The target is a STAS domain-containing protein from Planctomycetota: MGIRLFSEDILMIDLPPQPQQSDEFETLNTMLGDTVDCDVVMNFSSVEMLTSESICGLLILAKLLGGAGHELVLCGLPPAINDIFVRTGLLSVFTFADTQAEALARVQGDEVSCTGA

The starting binder is a 93-residue minibinder: HNKKRKMSGKEREKLILFFLNLALYLHEEFGVDTKPYKKGIKYIKNMEISEEIEELFEEAKKEYENVDENDPKSVRKLAALEFELFLMILFSQ

Modelled complex:
């Protein structure tokens, strides 16, 4: 439900609130296996709570994508969710953007090319 | 009001072991900064245990007794419980 292709090379994920997060990560793991060759932008704007299971899923996903030469960009983190990453030592492990548009620009390799839209 | 009790010395030692095991696992597997987990151990020294934390601690202890160190899935399951326990303790302070 919250997983869609933005382009041939980019998955957009709107991470749902609990309890649907476990189902979403399970679906994503099935889709990605070793066969999906794309960057991932994950939007946290609807997230009210992160469980340890969800955080472990993110770590595994980041490691999988990084090993395949692809990016994972997390965006739209509510302040309470950002605080979890700060206090758990996770800021250094992930790549962040403020907005979904900024995250997309990063994975496309655009720095200033979005000026023409 | 809130139902809290003191932990025994053995309980404190087990909880510290869980935080150390968690910190090592996260660092070795994912490069996570271990400083927050070392700080969390300081909280264990003087903390009282709430019903919510105790329930999770008992679950983690059961999983620890059954962990298969040669099965990555088993190790990850224990780590997830230890992490949830860490989060609950961290944000209860």
């Amino acid at each position: 439900m919250g997983i869609r292709l933005f382009s041939e090379d980019i998955l957009m994920i709107d991470l749902p609130p609990q309890p649907q997060q476990s189902d979403e990560f399970e679906t994503l793991n099935t889709m990605l296996g070793d066969t999906v060759d794309c960057d991932v932008v994950m939007n946290f704007s609807s997230v009210e709570m992160l469980t340890s299971e969800s955080i472990c899923g993110l770590l595994i996903l980041a490691k999988l994508l990084g090993g395949a030469g692809h990016e994972l960009v997390l965006c739209g983190l509510p302040p309470a969710i950002n605080d979890i990453f700060v206090r758990t030592g996770l800021l250094s492990v992930f790549t962040f953007a403020d907005t979904q548009a900024e995250a997309l620009a990063r994975v496309q390799g655009d720095e200033v090319s979005c000026t023409g839209a | 009001h809130n139902k809290k009790r003191k932990m025994s010395g053995k309980e404190r030692e087990k909880l510290i072991l869980f935080f150390l095991n968690l910190a090592l696992y996260l660092h070795e597997e994912f490069g996570v900064d271990t400083k927050p987990y070392k700080k969390g151990i300081k909280y264990i020294k003087n903390m009282e245990i709430s019903e919510e934390i105790e329930e999770l601690f008992e679950e983690a202890k059961k999983e620890y007794e059954n962990v298969d160190e040669n099965d990555p899935k088993s190790v990850r399951k224990l780590a997830a419980l230890e992490f949830e326990l860490f989060l609950m303790i961290l944000f209860s302070q």

The site is mostly helical. Target L59, I60, L90 and V93 offer a hydrophobic surface beside K63, which the binder meets with E29 and F30 at the end of helix 1 and V32 in the following loop. Binder helix 2 lies against target R87 and T88, while helix 4 runs past target I60, S52, I55, I84 and R87. All structures and outcomes here are computed, and none has been checked at the bench.

## Design 1: E29R

E29R is predicted to bind more weakly than the starting binder. E29, on helix 1, forms a salt bridge and a backbone hydrogen bond with target K63. Arginine puts a positive charge opposite that lysine, which probably explains why the complex can no longer be modelled with confidence.

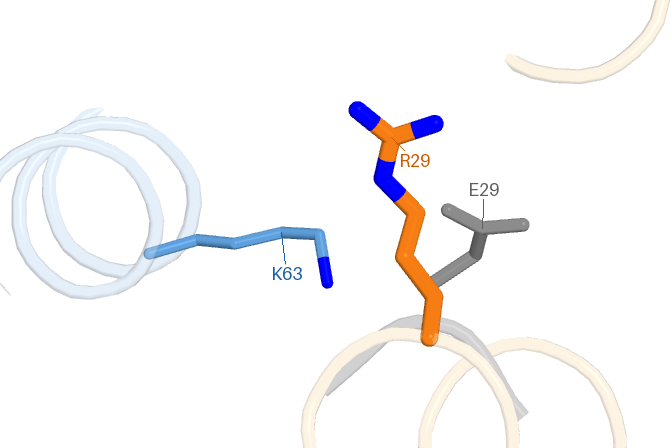
E29R beside target K63, with the old side chain gray, the new one orange and the target blue. Throughout, dashed lines are the polar contacts of just the one model drawn; the text goes by what most predictions agree on, which may be fewer bonds.

## Design 2: V32I/F91M

With V32I/F91M, predicted affinity falls sharply. In the parent, loop residue V32 touches target L90 and V93, and F91 on helix 4 rests against target I84 and R87. Both replacements remain hydrophobic, yet no reliable binding mode emerges. Shape may matter, though neither edit can be singled out.

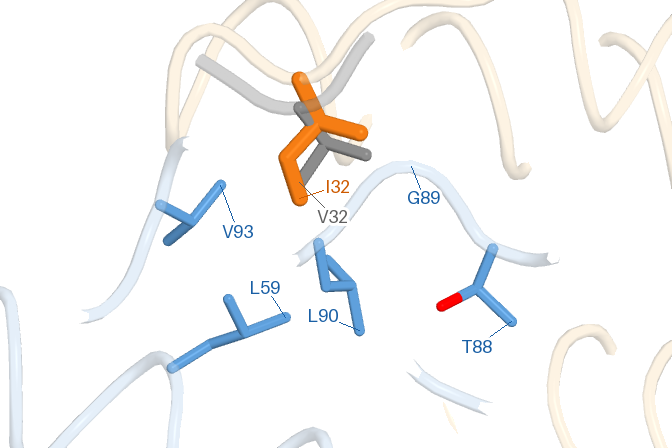
V32I near target L59, L90 and V93.

## Design 3: L87A

L87A scores far below the parent. Binder L87, on helix 4, lies against target S52, and with alanine there the binder's placement becomes uncertain. Cutting leucine back to a methyl group plausibly leaves a gap between the proteins.

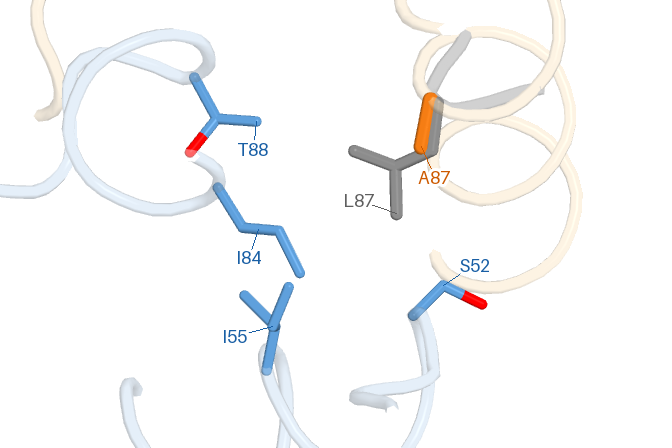
L87A among target S52, I55, I84 and T88.

## Design 4: E84Q

Predicted affinity increases with E84Q, and this design becomes the parent. The helix 4 residue only grazes target S52 as either glutamate or glutamine. Elsewhere, binder D33 loses touch with target G89, and binder P36 with target R87. Removing a charge at the edge of the interface may help, but the contacts do not explain the gain.

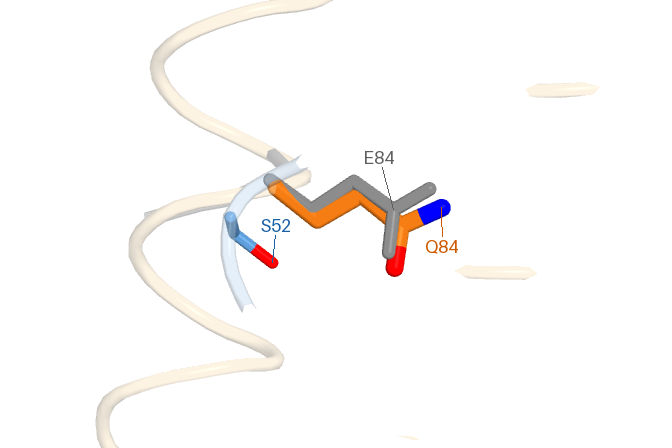
E84Q next to target S52.

## Design 5: L90W

L90W is predicted to bind more weakly. Binder L90, on helix 4, leans on target R87 and hydrogen-bonds to it through its own backbone. Tryptophan keeps these interactions and adds a hydrogen bond to the R87 backbone, so the contacts give no reason for the loss. The indole may simply be too bulky.

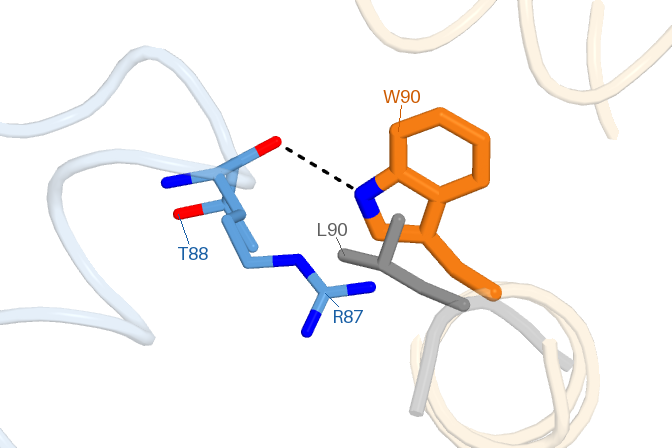
L90W beside target R87 and T88.

## Design 6: L90N

L90N also scores below the parent. The binder's backbone hydrogen bond to target R87 survives, but asparagine no longer packs against that residue. An arginine has a nonpolar stem, which leucine probably covers better than a small amide can.

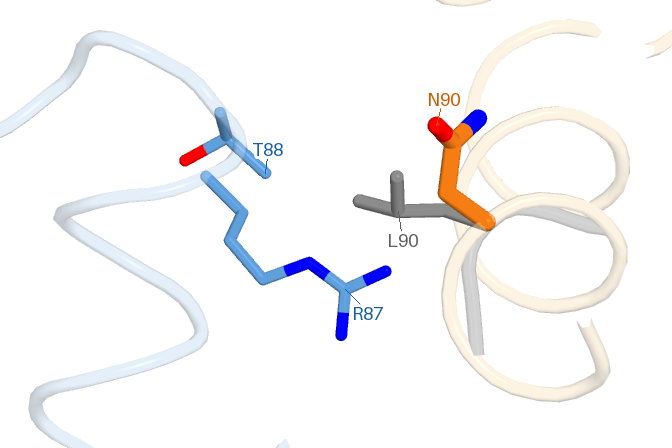
L90N beside target R87 and T88.

## Design 7: E29A

Predicted affinity decreases with E29A. Alanine retains the backbone hydrogen bond to target K63 but cannot form the salt bridge. Since this edit introduces no repelling charge, it suggests that the carboxylate contributes in its own right.

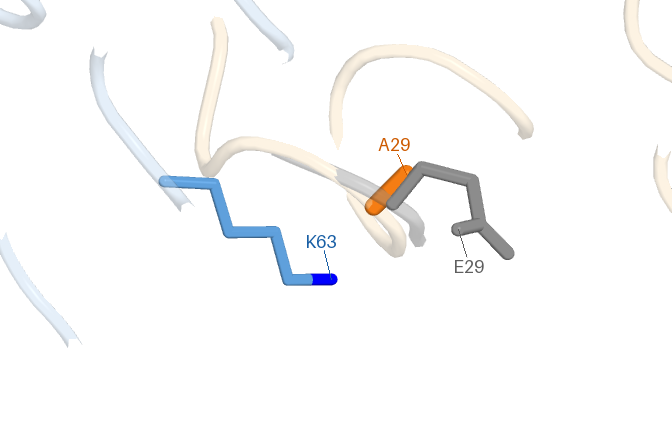
E29A opposite target K63.

## Design 8: Y37L

Y37L is predicted to bind much more weakly. Y37, on helix 2, packs against target T88 and hydrogen-bonds to its backbone. Leucine has neither the reach nor the hydroxyl, and the model finds no dependable arrangement. Either the ring or its hydrogen bond could be the missing ingredient.

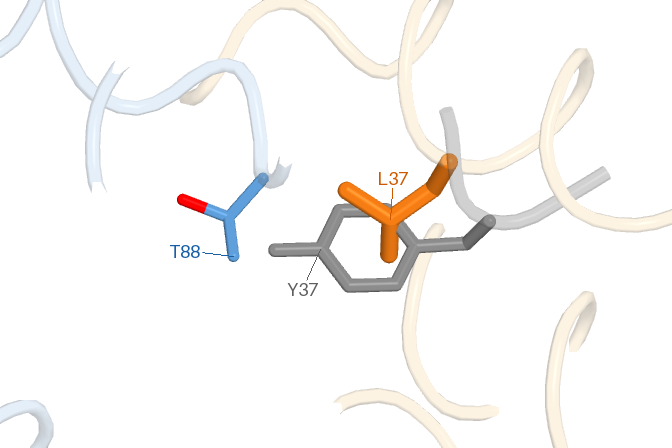
Y37L near target T88.

## Design 9: F30Q

F30Q brings a large fall in predicted affinity. The ring of F30, on helix 1, covers target L59, I60 and K63, and with glutamine the docking is unresolved. A polar amide is likely a poor partner for two aliphatic side chains and the stem of a lysine.

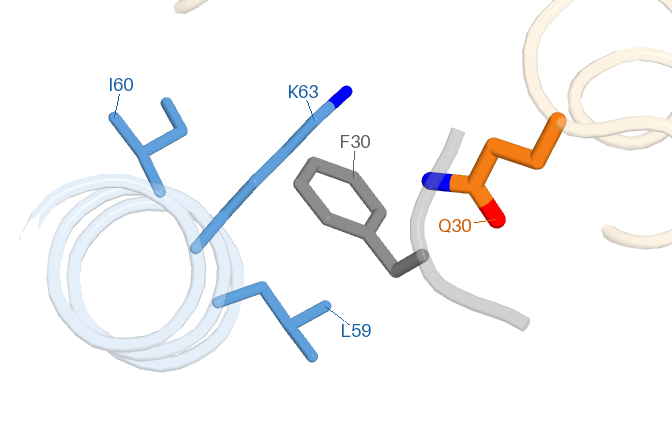
F30Q near target L59, I60 and K63, with the variant laid onto the parent's pose.

## Design 10: R76L/A80S/F91Y

R76L/A80S/F91Y scores far above the parent and replaces it. All three edits lie on helix 4. Where R76 touched target I60, leucine also reaches target C56, presenting nonpolar surface to nonpolar neighbors. S80 keeps the backbone hydrogen bond to target S52 and adds a side-chain one. Y91 preserves the packing on target I84 and R87 while hydrogen-bonding to target D83 and the I84 backbone.

Each edit extends an existing interaction with suitable chemistry, but their separate contributions are unknown.

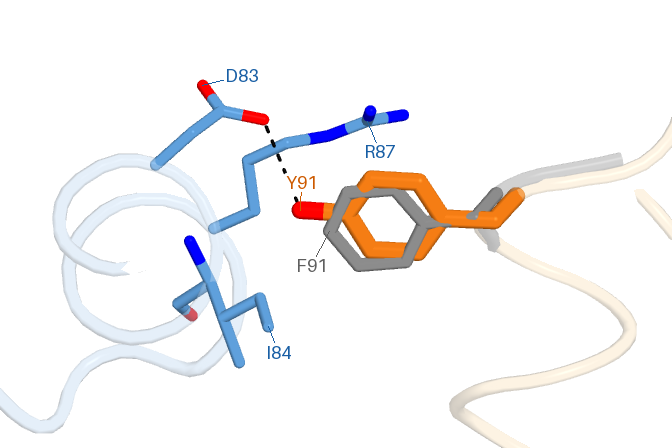
F91Y among target D83, I84 and R87.

## Design 11: G40M/F83L

Predicted affinity rises with G40M/F83L, and both edits are carried forward. Binder position 40, in helix 2, makes no lasting target contact before or after. On helix 4, L83 keeps the phenylalanine's contacts with target S52 and I55 but gives up T88. Meanwhile, binder V32 and D33 come to rest on target G89, with D33 forming a backbone-to-backbone hydrogen bond.

The smaller leucine may let this loop settle closer, or methionine may steady a helix that contained glycine. This design cannot distinguish the two.

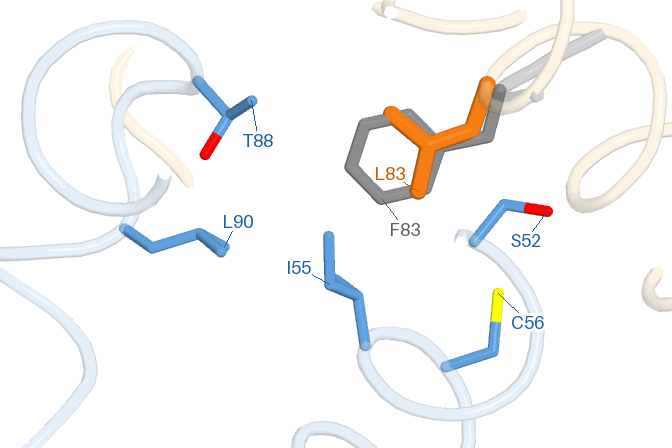
F83L near target S52, I55 and T88.

## Design 12: F30V/D33Q

F30V/D33Q is predicted to bind far more weakly than the new parent, and its position on the target is uncertain. Valine probably cannot span target L59, I60 and K63 as F30 does. Glutamine could also disturb the loop where binder D33 meets target G89, so the blame may be shared.

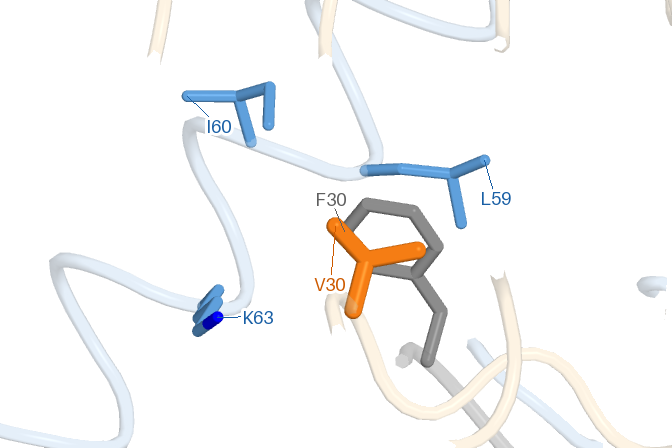
F30V facing target L59, I60 and K63.

## Design 13: G31M/V32S/Y91D

Predicted affinity decreases steeply with G31M/V32S/Y91D, and no convincing complex forms. Binder G31 only brushes target S92 and V93, but its flexibility may suit the loop. Serine removes the hydrophobic side chain that V32 sets against target G89, L90 and V93. Aspartate replaces the Y91 ring with a negative charge near target D83. Any of these could be costly.

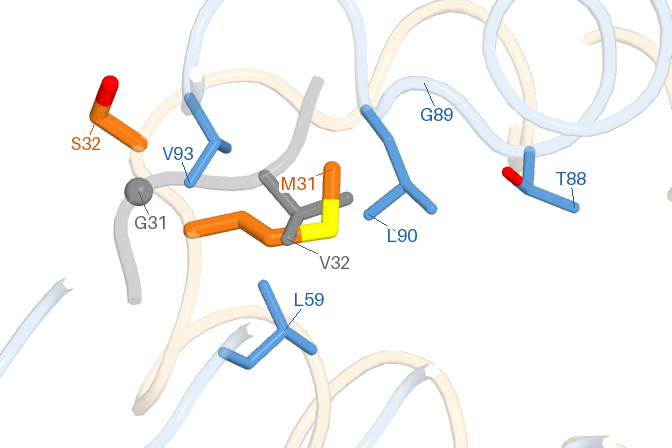
V32S and G31M near target G89, L90 and V93, with the variant laid onto the parent's pose.

## Design 14: E55K

E55K scores about level with the parent, which is retained. Binder position 55 sits on helix 3 and has no persistent target contact with either side chain, so the charge reversal presumably happens too far away to matter.

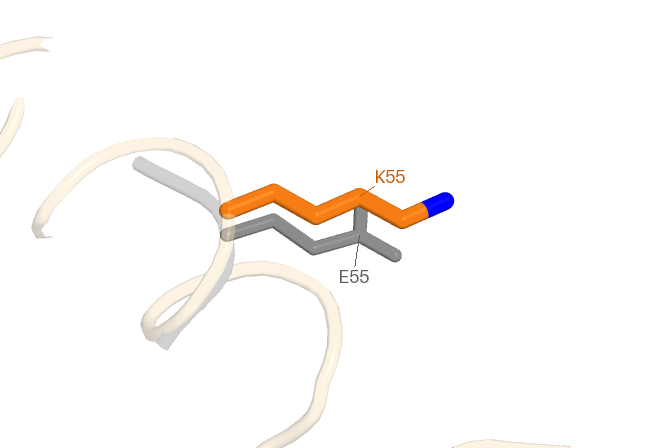
E55K, with no target residue close enough to be drawn.

## Design 15: L90I

With L90I, predicted affinity is essentially unchanged, and the parent keeps its leucine. Isoleucine still packs against target R87, although the binder's backbone hydrogen bond to it disappears. Taken with the tryptophan and asparagine results, this suggests that a medium-sized aliphatic side chain matters more than hydrogen bonding here.

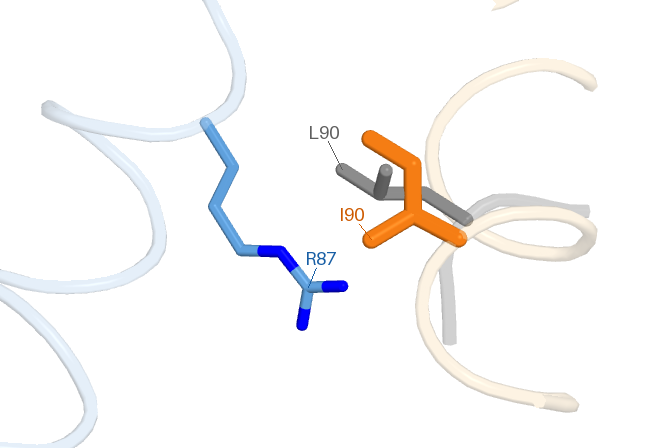
L90I against target R87.

## Design 16: Y37L/L87D

Y37L/L87D scores well below the parent and yields no trustworthy model of the complex. It removes the tyrosine that holds target T88 and puts a charge where binder L87 packed against target S52. Y37L alone was already very damaging in an earlier parent, so this says little about the aspartate.

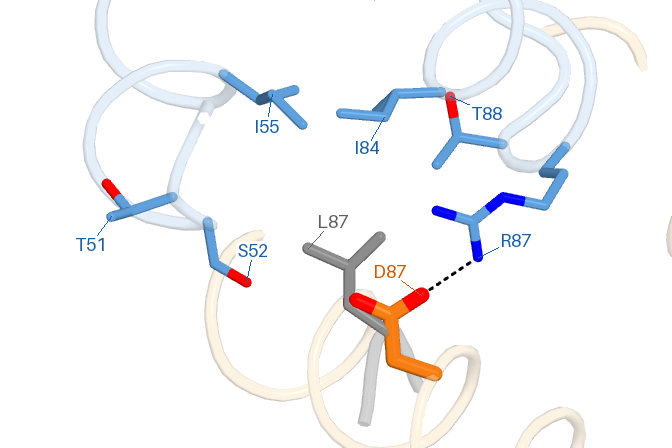
L87D among target S52, I55, I84 and T88.

## Design 17: P36F/Y37N/Y91Q

Predicted affinity falls a long way with P36F/Y37N/Y91Q, and the binding mode is left undefined. On helix 2, compact P36 fits against target R87, T88 and G89, where phenylalanine might crowd it. The amides replace the tyrosines that hydrogen-bond to target T88 and to target D83 and I84. They can still form hydrogen bonds, but probably lack the reach and packing surface. The individual effects cannot be separated.

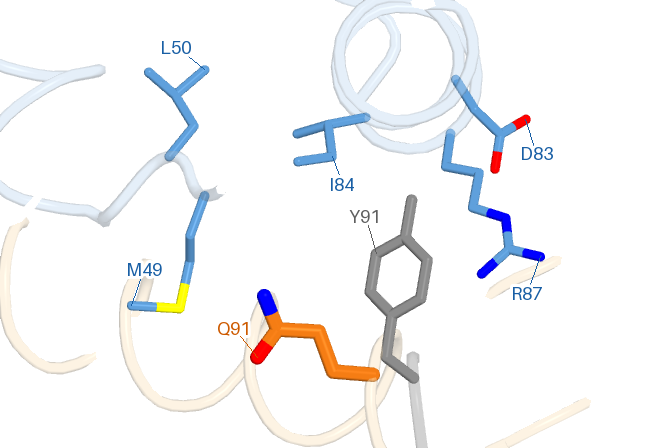
Y91Q near target D83, I84 and R87.

## Design 18: F30W/Y91W

F30W/Y91W is predicted to bind much more weakly, and the binder shifts on the target. W30 keeps target L59 and K63, trades I60 for V93, and makes a backbone hydrogen bond to target S92. W91 leaves target D83, I84 and R87 for T51, S52 and I55.

Binder L26, L76 and L83 gain contacts with target L59, K63 and C56, respectively. However, binder E29 loses its backbone hydrogen bond to target K63, and binder V32 lets go of target L90 and V93. One or both larger rings seem to force a less favorable fit.

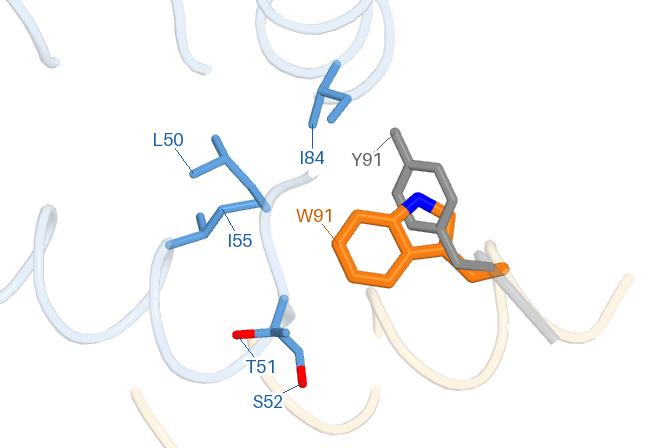
Y91W near target T51, S52, I55 and I84, with the old binder laid onto the new pose.

## Design 19: E29K/Q84A

E29K/Q84A scores far below the parent. K29 retains the backbone hydrogen bond to target K63, but like charges replace the salt bridge. Binder position 84 still only skims target S52, and binder Y91 stops packing against target R87. The loss fits the earlier results at position 29, although Q84A may contribute.

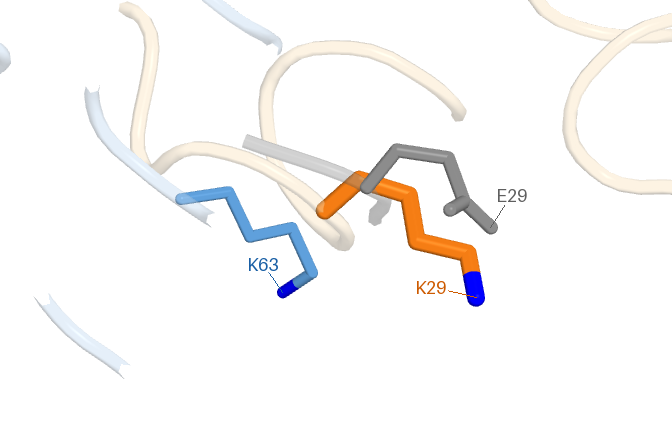
E29K opposite target K63.

## The final design

The best overall is design 11, which carries G40M/R76L/A80S/F83L/E84Q/F91Y. It scores far above the starting binder, and its interface is confidently predicted.

Its sequence is: HNKKRKMSGKEREKLILFFLNLALYLHEEFGVDTKPYKKMIKYIKNMEISEEIEELFEEAKKEYENVDENDPKSVLKLASLELQLFLMILYSQ

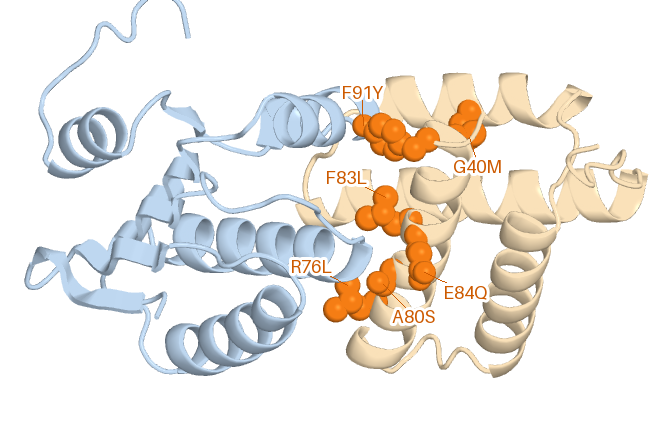
The whole final complex, with the target pale blue, the binder pale orange and the side chains that differ from the start as orange spheres.

On binder helices 1 and 2, the predictions favor glutamate at 29 for target K63, phenylalanine at 30 over target L59 and I60, and tyrosine at 37 against target T88. Binder V32, D33 and P36 fit around target G89 and are best left alone, although they were only edited in combinations.

On helix 4, they favor leucine at 87 against target S52, leucine or isoleucine at 90 against target R87, and glutamine over glutamate at 84. With support only from combined edits, they also favor leucines at 76 and 83 for the target's nonpolar surface, serine at 80 for target S52, and tyrosine at 91 for target D83 and I84.

The modelled results argue against a positive charge facing target K63, against small or polar replacements for the binder's main packing residues, and against enlarging those residues to tryptophan, even when that creates new contacts.